# Mutating a minibinder against bacterial thioredoxin

The target is bacterial thioredoxin.

Target sequence: MAVQHINDDEYDKLVKEGKPLVVDFWAPWCGPCRMIGPIFEEISNTLGDKVTFAKINVDENQKAASQNGVTSIPSIIFFKDGKRIDTLIGAVPKPMLEQKIKAVFAIQ

Starting binder sequence: DSYEEAREAFLFLVKRLPVPEEMIRDMRDVLAGKASKKLYRKYLFTWRMMQSNASHFDEEMQRAINRIARRIEALLAAAENQ

Backbone model:
Amino acid sequence: MAVQHINDDEYDKLVKEGKPLVVDFWAPWCGPCRMIGPIFEEISNTLGDKVTFAKINVDENQKAASQNGVTSIPSIIFFKDGKRIDTLIGAVPKPMLEQKIKAVFAIQ
Amino acid sequence: DSYEEAREAFLFLVKRLPVPEEMIRDMRDVLAGKASKKLYRKYLFTWRMMQSNASHFDEEMQRAINRIARRIEALLAAAENQ
């Protein structure tokens, strides 16, 4: 499955499921967020069978952002076993993001 | 006038940023002081998030964002102290 566009309730459910999860916290007014979006989608097409990819709009879903202390966007937050295990702040090139996701989740 | 300045700041930003249509409709009442506390809190969160990401905006945009955030903050404070 490609990138899921989720709300606060769906965020809570995905985290609780405990599977490898990467969440892109973004907003429409954020230029760098709009640049990372296509990159995030491209990576999900190759790693989506191993990692759940989701995006959450912080303007519409303020609880998830607040719970994670998100004040700088884009923030890409990594979850496993119901726990946040890493955070990447800011827009990065596709190879860097892809390698980060692989490293965090120990993917070959 | 605080309202007029904030309204002009918002119109300036709408020309330069992708602003959701829901926000465009809501901000008329919000900036005029004719919104609920819940709506003030919702938009104060958004505008403060923009402030925290100031490096995404030029100085003129930053000043506009600050003016809007200050207006909503004052309106919420007044509504809570009724």
């Amino acid at each position: 499955m490609a990138v899921q566009h989720i709300n606060d309730d769906e965020y809570d459910k995905l985290v609780k499921e405990g599977k490898p999860l990467v969440v892109d916290f973004w907003a429409p007014w954020c230029g760098p967020c709009r640049m990372i979006g296509p990159i995030f989608e491209e990576i999900s097409n190759t790693l989506g069978d191993k990692v759940t990819f989701a995006k959450i709009n912080v303007d519409e879903n303020q609880k998830a952002a607040s719970q994670n202390g998100v004040t700088s966007i884009p923030s890409i937050i990594f979850f496993k076993d119901g726990k946040r295990i890493d955070t990447l702040i800011g827009a990065v090139p596709k190879p860097m993001l892809e390698q980060k996701i692989k490293a965090v989740f120990a993917i070959q | 006038d605080s309202y007029e300045e904030a309204r002009e700041a918002f119109l300036f930003l709408v020309k330069r940023l992708p602003v959701p249509e829901e926000m465009i409709r809501d901000m008329r009442d919000v900036l005029a002081g004719k919104a609920s506390k819940k709506l003030y809190r919702k938009y104060l969160f958004t505008w403060r998030m923009m402030q925290s990401n100031a490096s995404h905006f030029d100085e003129e945009m930053q000043r506009a964002i600050n003016r809007i955030a200050r207006r909503i903050e004052a309106l919420l404070a007044a509504a809570e102290n009724q």

Every structure and outcome here comes from computation, with no affinity measured.

## 1. Variant M49L

Problem: After M49L in helix 3, how well is the binder predicted to bind?

Solution: Probably less well than the starting design, which remains the running best. The binder's M49 rests against the target's W29, V58 and T71, while leucine reaches only W29 and T71. Both side chains are hydrophobic, so the difference probably lies in shape: flexible, unbranched methionine may follow this surface more closely.

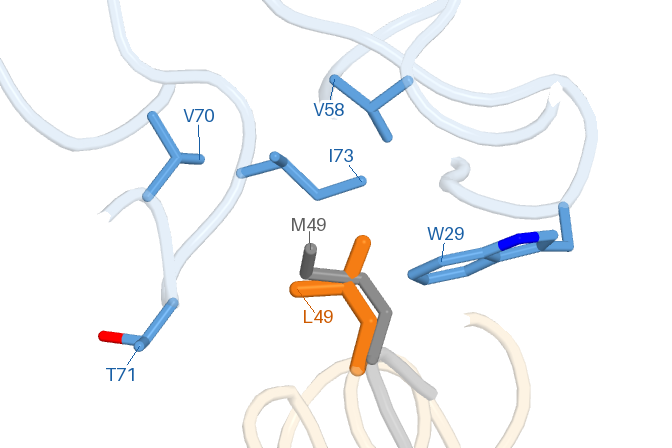
M49L near the target's W29, V58 and T71, with the old side chain gray, the new one orange and target residues blue. These views use one predicted model apiece and draw its polar contacts as dashes; the discussion ignores those that don't recur across predictions.

## 2. Variant E22D

Problem: Does predicted binding survive E22D, in helix 2, intact?

Solution: No, it weakens sharply. The binder's E22 lies near the target's E60, another negative charge. The shorter aspartate forms a salt bridge with the target's R34, but in a shifted pose where the binder's K42 and T46 lose their hydrogen bonds to the target's Q62 and D59. The new charge pair apparently cannot repay those losses, and E22 stays.

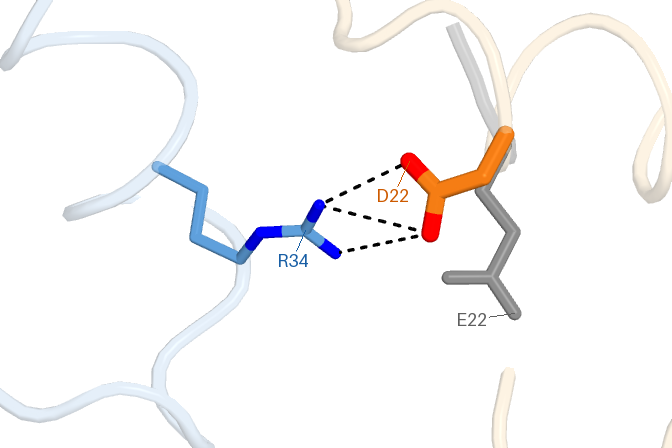
E22D and the target's R34, with the old binder laid onto the new pose.

## 3. Variant F57M

Problem: Is the loop mutation F57M likely to hurt the interaction with the target?

Solution: Yes, it likely does. The binder's F57 leans on the target's W29, whereas methionine finds no lasting partner. The binder's M49 gains contact with the target's V70 and I73, yet this seems not to replace the meeting of aromatic rings. F57 is retained.

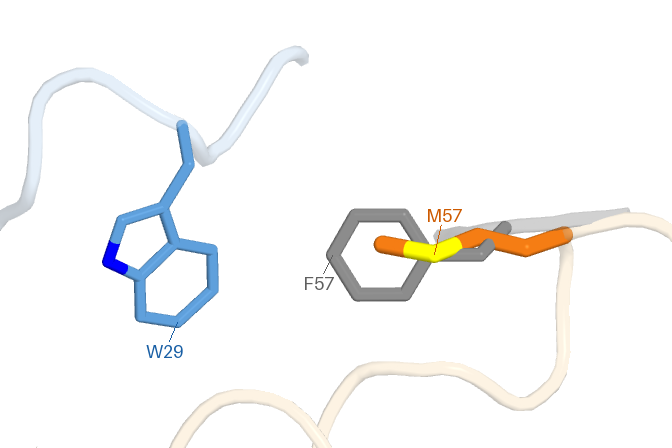
F57M beside the target's W29.

## 4. Variant N53Y

Problem: The loop mutation N53Y would impair predicted recognition of the target. True?

Solution: True, and severely. The binder's N53 lies against the target's W29 and hydrogen-bonds to the backbone of its T71 and I73. With tyrosine, the binder cannot be placed reliably. A small amide can both donate and accept hydrogen bonds in a tight space, which a bulky ring probably cannot imitate. N53 stays.

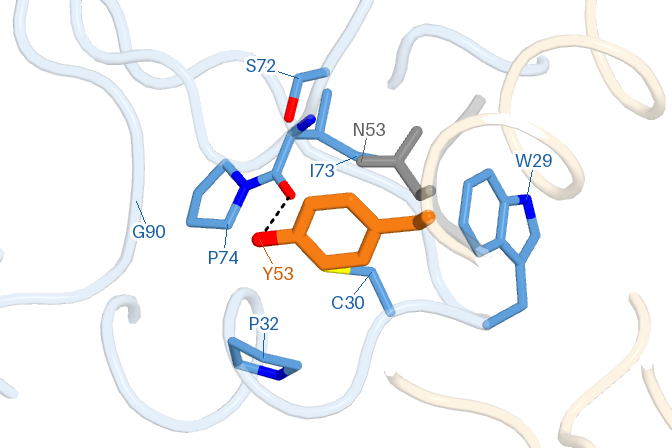
N53Y among the target's W29, C30, P32, S72 and I73.

## 5. Variant H56F

Problem: How well should the binder bind once its loop carries H56F?

Solution: Probably less well than the running best. The binder's H56 touches the target's P32 and hydrogen-bonds to the backbone of I73. Phenylalanine spreads across the target's W29, C30, P32 and I73 but cannot form that bond. Contacts elsewhere rearrange, with both gains and losses. Broader nonpolar contact seems a poor trade for histidine's polar ring, so H56 remains.

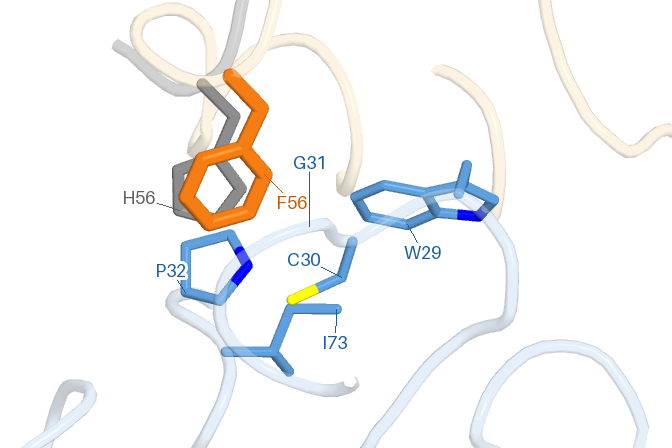
H56F near the target's W29, C30, P32 and I73.

## 6. Variant L17M

Problem: Does modelled binding come through the loop mutation L17M intact?

Solution: Yes, it is about the same. The binder's L17 only grazes the target's W29, and methionine settles against it. Meanwhile, the binder's P18 loses the target's W29 and its M49 loses V58. The gain and the losses may cancel, and the mutation is not carried forward.

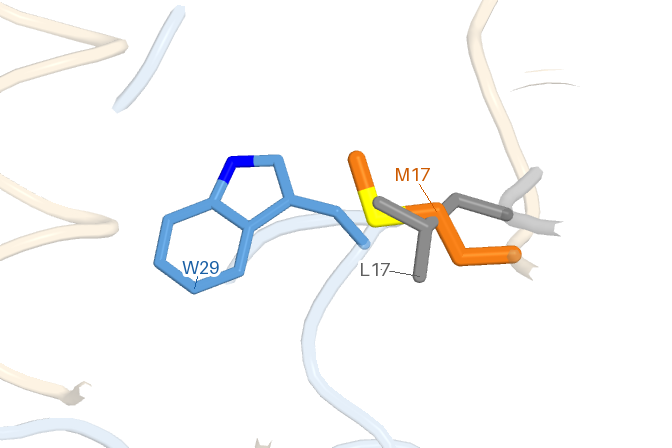
L17M next to the target's W29.

## 7. Variant K42Q

Problem: Would you expect K42Q, in helix 3, to harm the interaction?

Solution: Yes, it likely does great harm. The binder's K42 makes a backbone hydrogen bond to the target's Q62, and with glutamine no dependable pose emerges. Any residue has a backbone, so that bond alone does not explain the result. Lysine's positive charge may matter beside the target's acidic D59 and E60. K42 is kept.

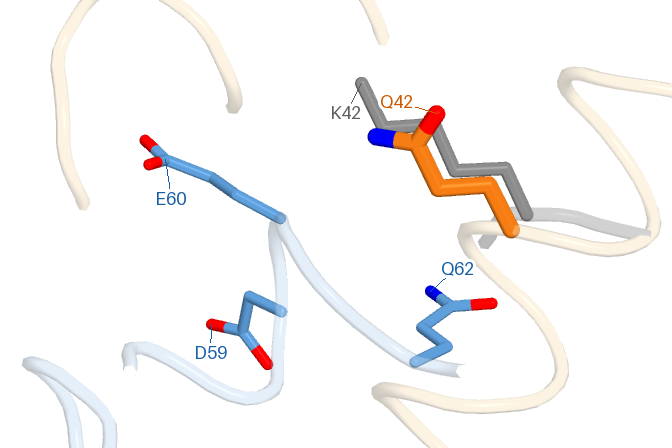
K42Q by the target's D59, E60 and Q62.

## 8. Variant K42T

Problem: K42T, at the same position, would impair computed recognition. Is that so?

Solution: It is, and drastically. Once more the binder's placement becomes uncertain, so no contact with the target's Q62 can be trusted. Threonine is short and branched, and less suited to a helix than glutamine, but the two share a lack of charge. That supports the inference that this acidic neighborhood favors a positive side chain. K42 stays.

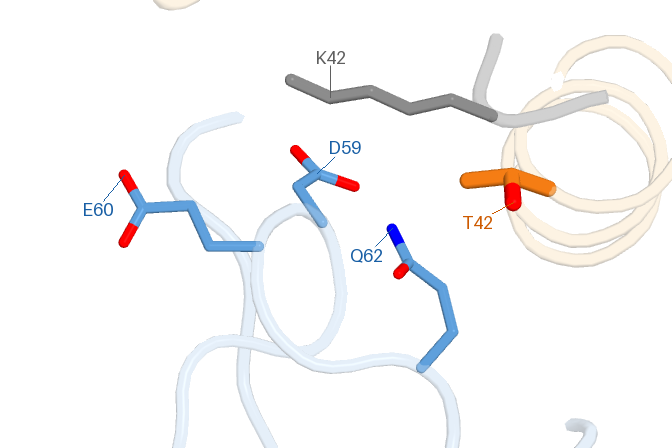
K42T by the target's D59, E60 and Q62.

## 9. Variant L17D

Problem: After L17D, how strong is binding predicted to be?

Solution: Probably weaker than before. Leucine brushes the target's W29, while aspartate brushes W29 and R34 without forming a salt bridge. The binder's P18 loses the target's W29 and its M49 loses V58, just as with L17M. This time no firmer contact at position 17 offsets them, which may explain the difference. L17 remains.

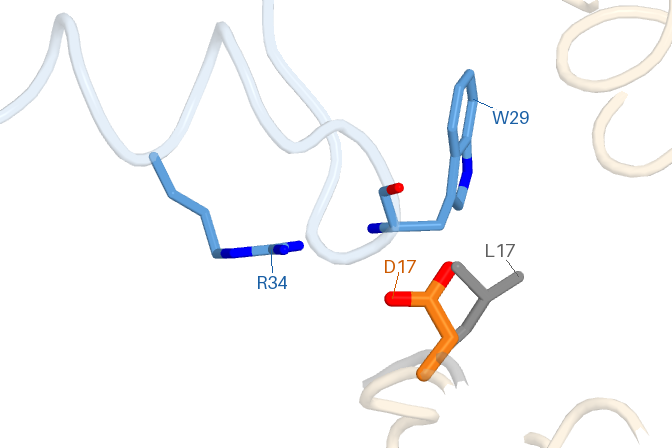
L17D near the target's W29 and R34.

## 10. Variant F57L

Problem: Is binding expected to survive F57L intact?

Solution: No, it weakens greatly. Like methionine, leucine fails to hold the contact that the binder's F57 makes with the target's W29. The binder's M49 also loses the target's V58, and its H56 loses P32. Hydrophobicity alone appears insufficient here, and the phenyl ring may help steady its neighbors. The running best keeps F57.

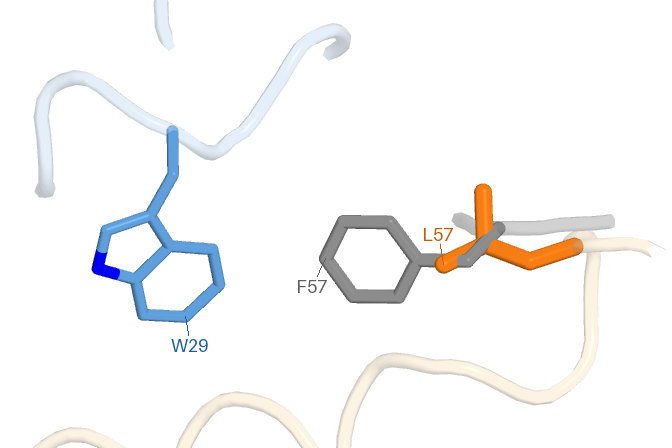
F57L beside the target's W29.

## 11. Variant F45H

Problem: Could you say whether F45H, in helix 3, is likely to hurt the interaction?

Solution: Yes, it likely hurts. The binder's F45 rests on the target's Q62. Histidine preserves that contact and adds a hydrogen bond to the backbone of the target's V58, so the contacts alone do not explain the decline. Shielding a polar ring from water may cost more than the bond returns. F45 stays.

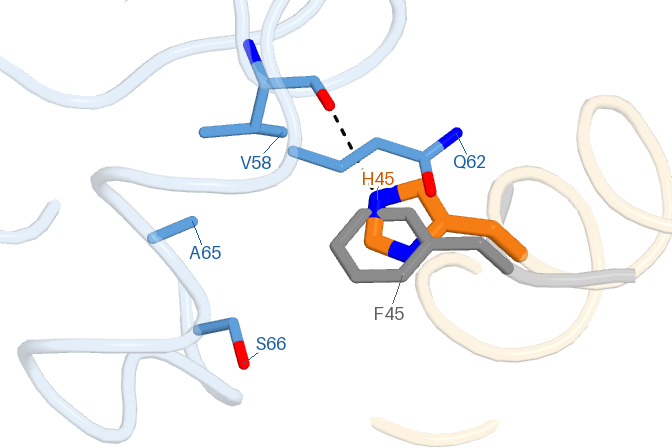
F45H near the target's V58, Q62, A65 and S66.

## 12. Variant P20S

Problem: The loop mutation P20S would impair predicted recognition. True?

Solution: Not true; recognition is predicted to improve, and this variant becomes the running best. The binder's P20 just skims the target's P28, and serine has no persistent partner, so no new contact accounts for the gain. Replacing rigid proline may let the loop before helix 2 settle more comfortably. The following variants carry S20.

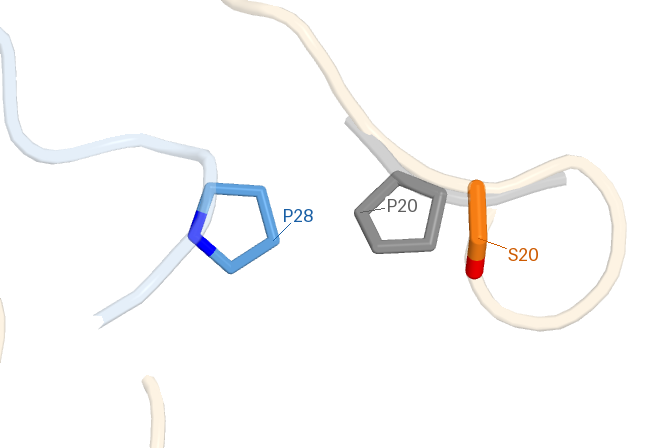
P20S near the target's P28.

## 13. Variant H56E

Problem: With H56E added, how well is the binder expected to bind?

Solution: Probably far less well. In the running best, the binder's H56 touches the target's C30 and P32 and hydrogen-bonds to the backbone of I73. Glutamate keeps only P32. The binder's S52 and N53 also let go of the target's T71, and N53 leaves S72, although M49 gains I73. A negative side chain without a ring seems to unsettle the loop's grip. H56 is retained.

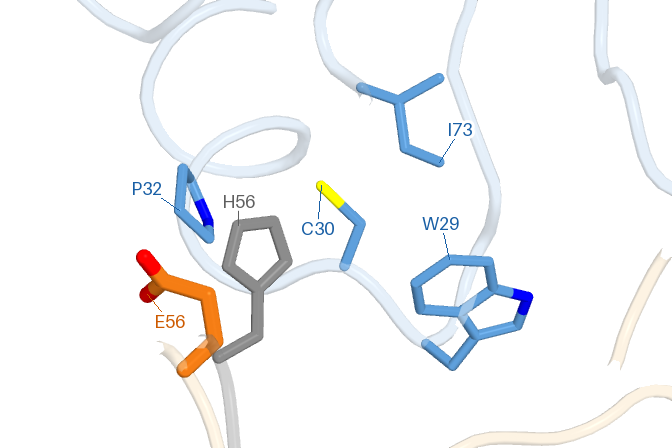
H56E near the target's W29, C30, P32 and I73.

## 14. Variant E21A

Problem: Does computed binding stay intact through E21A, in helix 2?

Solution: Yes, it is essentially unchanged. Neither glutamate nor alanine keeps in touch with the target, which probably explains the tolerance. The binder's L17 moves into contact with the target's W29 without a clear benefit. The running best continues with E21.

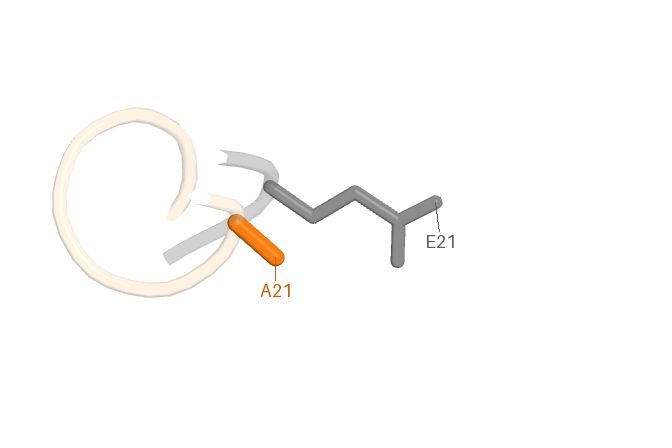
E21A, with no target residue close enough to be drawn.

## 15. Variant M49F

Problem: Is M49F likely to damage the interaction?

Solution: Yes, probably badly. In the running best, the binder's M49 nestles against the target's W29, V70 and T71. Phenylalanine leaves the binder without a credible pose. Taken with M49L, this suggests a space that accepts a slender, adaptable chain more readily than a branch or a rigid ring. M49 stays.

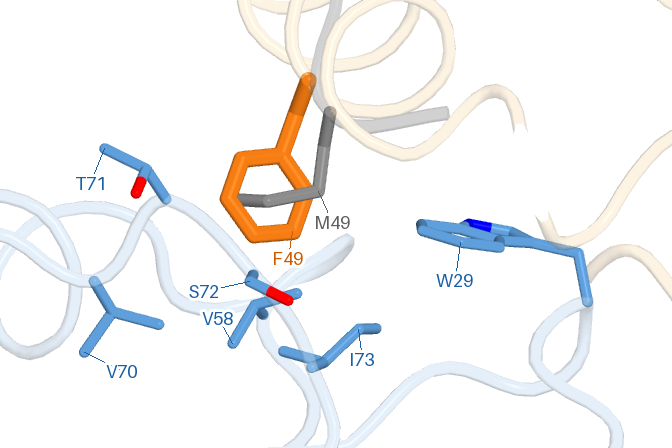
M49F among the target's W29, V58, V70, T71 and I73.

## 16. Variant L17P

Problem: True or false: L17P would impair modelled recognition?

Solution: True, by a wide margin. The binder's L17 lightly touches the target's W29. Proline makes only glancing contact with the target's P28, W29 and R34, and the binder's P18 loses W29. L17M tolerates that same loss, so the larger cost may come from consecutive prolines constraining the loop, with no firm contact in return. L17 is kept.

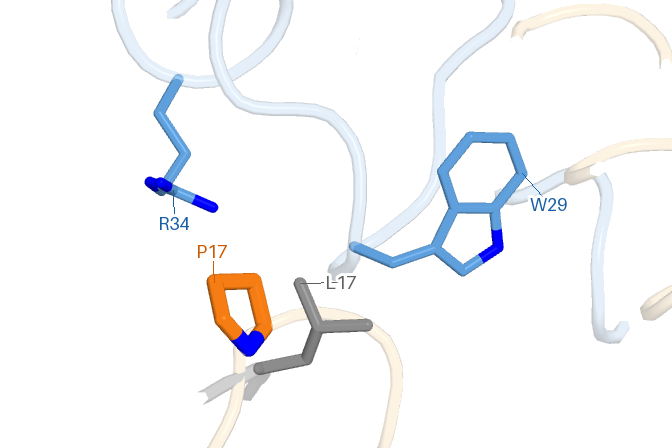
L17P near the target's W29 and R34.

## 17. Variant H56F with S20 present

Problem: After H56F on the running best, which now carries S20, how good is predicted binding?

Solution: Probably poorer than before. Phenylalanine again covers the target's W29, C30, P32 and I73 while giving up histidine's hydrogen bond to the I73 backbone. The binder's N53 also loses the target's S72. The same outcome in both backgrounds strengthens the inference that the ring's polarity is useful. H56 remains.

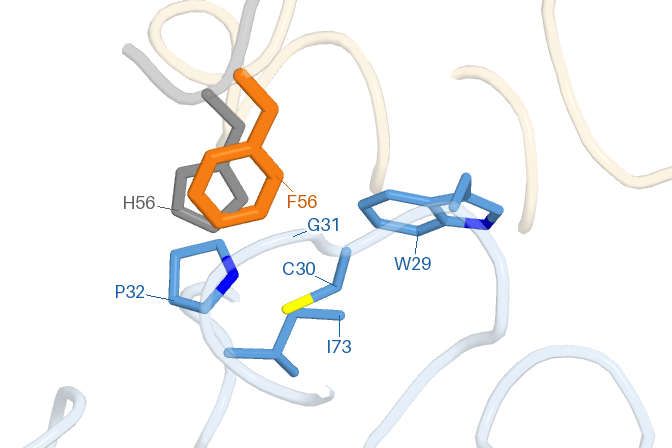
H56F in the S20 binder, near the target's W29, C30, P32 and I73.

## 18. Variant F57W

Problem: Does predicted binding withstand F57W?

Solution: No, it falls steeply. Tryptophan meets the target's W29, as phenylalanine does, and the binder's S52 exchanges its packing against the target's T71 for a hydrogen bond to that residue's backbone. These contacts do not explain so large a drop. The bigger ring may strain the loop, which would mean size matters as well as aromaticity. F57 stays.

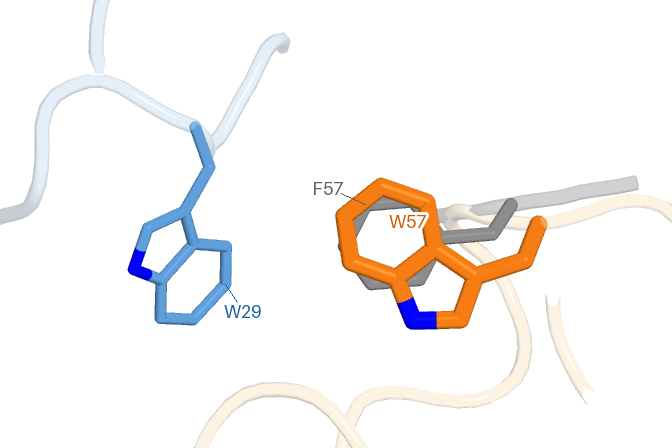
F57W beside the target's W29.

## 19. Variant E22K

Problem: Would E22K be likely to hurt the interaction with the target?

Solution: No, it should actually help, and this variant becomes the running best. The binder's E22 holds a negative charge near the target's E60. Lysine reverses that charge while making only faint contact with E60. The gain therefore probably reflects relief of repulsion, something E22D, which keeps the negative charge and shifts the pose, does not achieve in the original orientation.

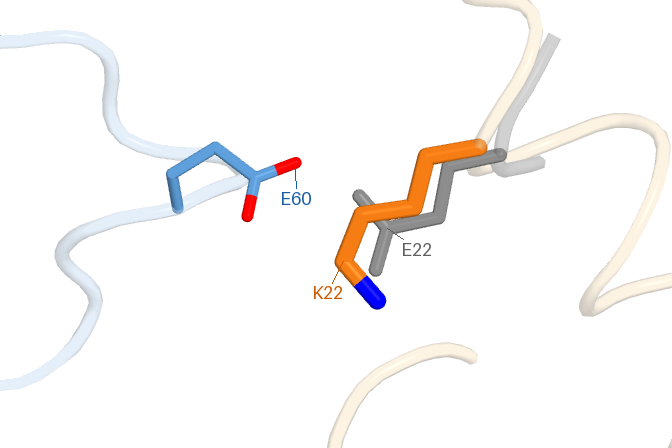
E22K near the target's E60.

## The overall best

The overall best is P20S+E22K. It is predicted to bind far better than the starting design, and its interface is modelled with confidence.

Final binder sequence: DSYEEAREAFLFLVKRLPVSEKMIRDMRDVLAGKASKKLYRKYLFTWRMMQSNASHFDEEMQRAINRIARRIEALLAAAENQ

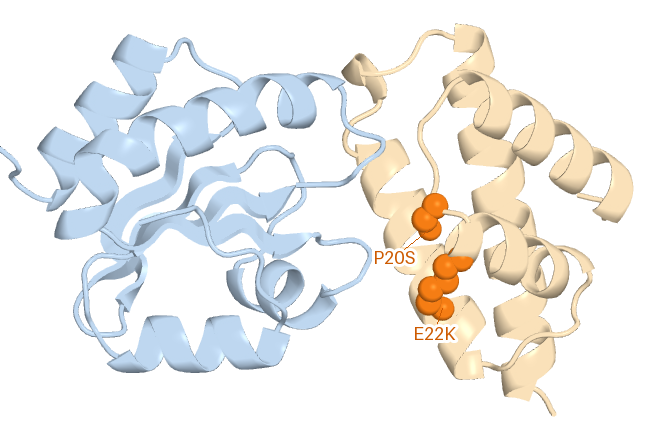
The final complex, with the target pale blue, the binder pale orange and the side chains that differ from the start as orange spheres.

## What this target wants from a binder

The predictions favor a closely fitted, mostly nonpolar surface around the target's W29. In the final model, the binder's L17, P18, M49, M50, N53 and F57 all meet this ring. Position 49 does best with flexible methionine, and position 57 with phenylalanine rather than an aliphatic chain or a larger ring. Position 17 accepts leucine or methionine, but suffers with aspartate or proline.

Along the target's T71 to I73, the predictions favor compact polar residues. The binder's N53 hydrogen-bonds to the backbone, with S52 against the target's T71. Histidine is preferred at binder position 56, against the target's C30 and P32, although its hydrogen bond to I73 is not seen in the final model.

Near the target's D59 and E60, positive charge is favored. The binder's K42 forms a salt bridge with E60 in the final model, and K22 removes a nearby negative charge. The binder's T46 hydrogen-bonds to the target's D59, while F45 rests on Q62. At the margin, binder position 20 does better with serine than proline, and position 21 tolerates alanine.

The predictions argue against bulky rings at binder positions 49 and 53, glutamate or phenylalanine at 56, neutral replacements at 42 and acidic residues at 22. They also caution against trusting an added bond on its own: E22D, F45H and F57W each gain one, and each is predicted to weaken binding.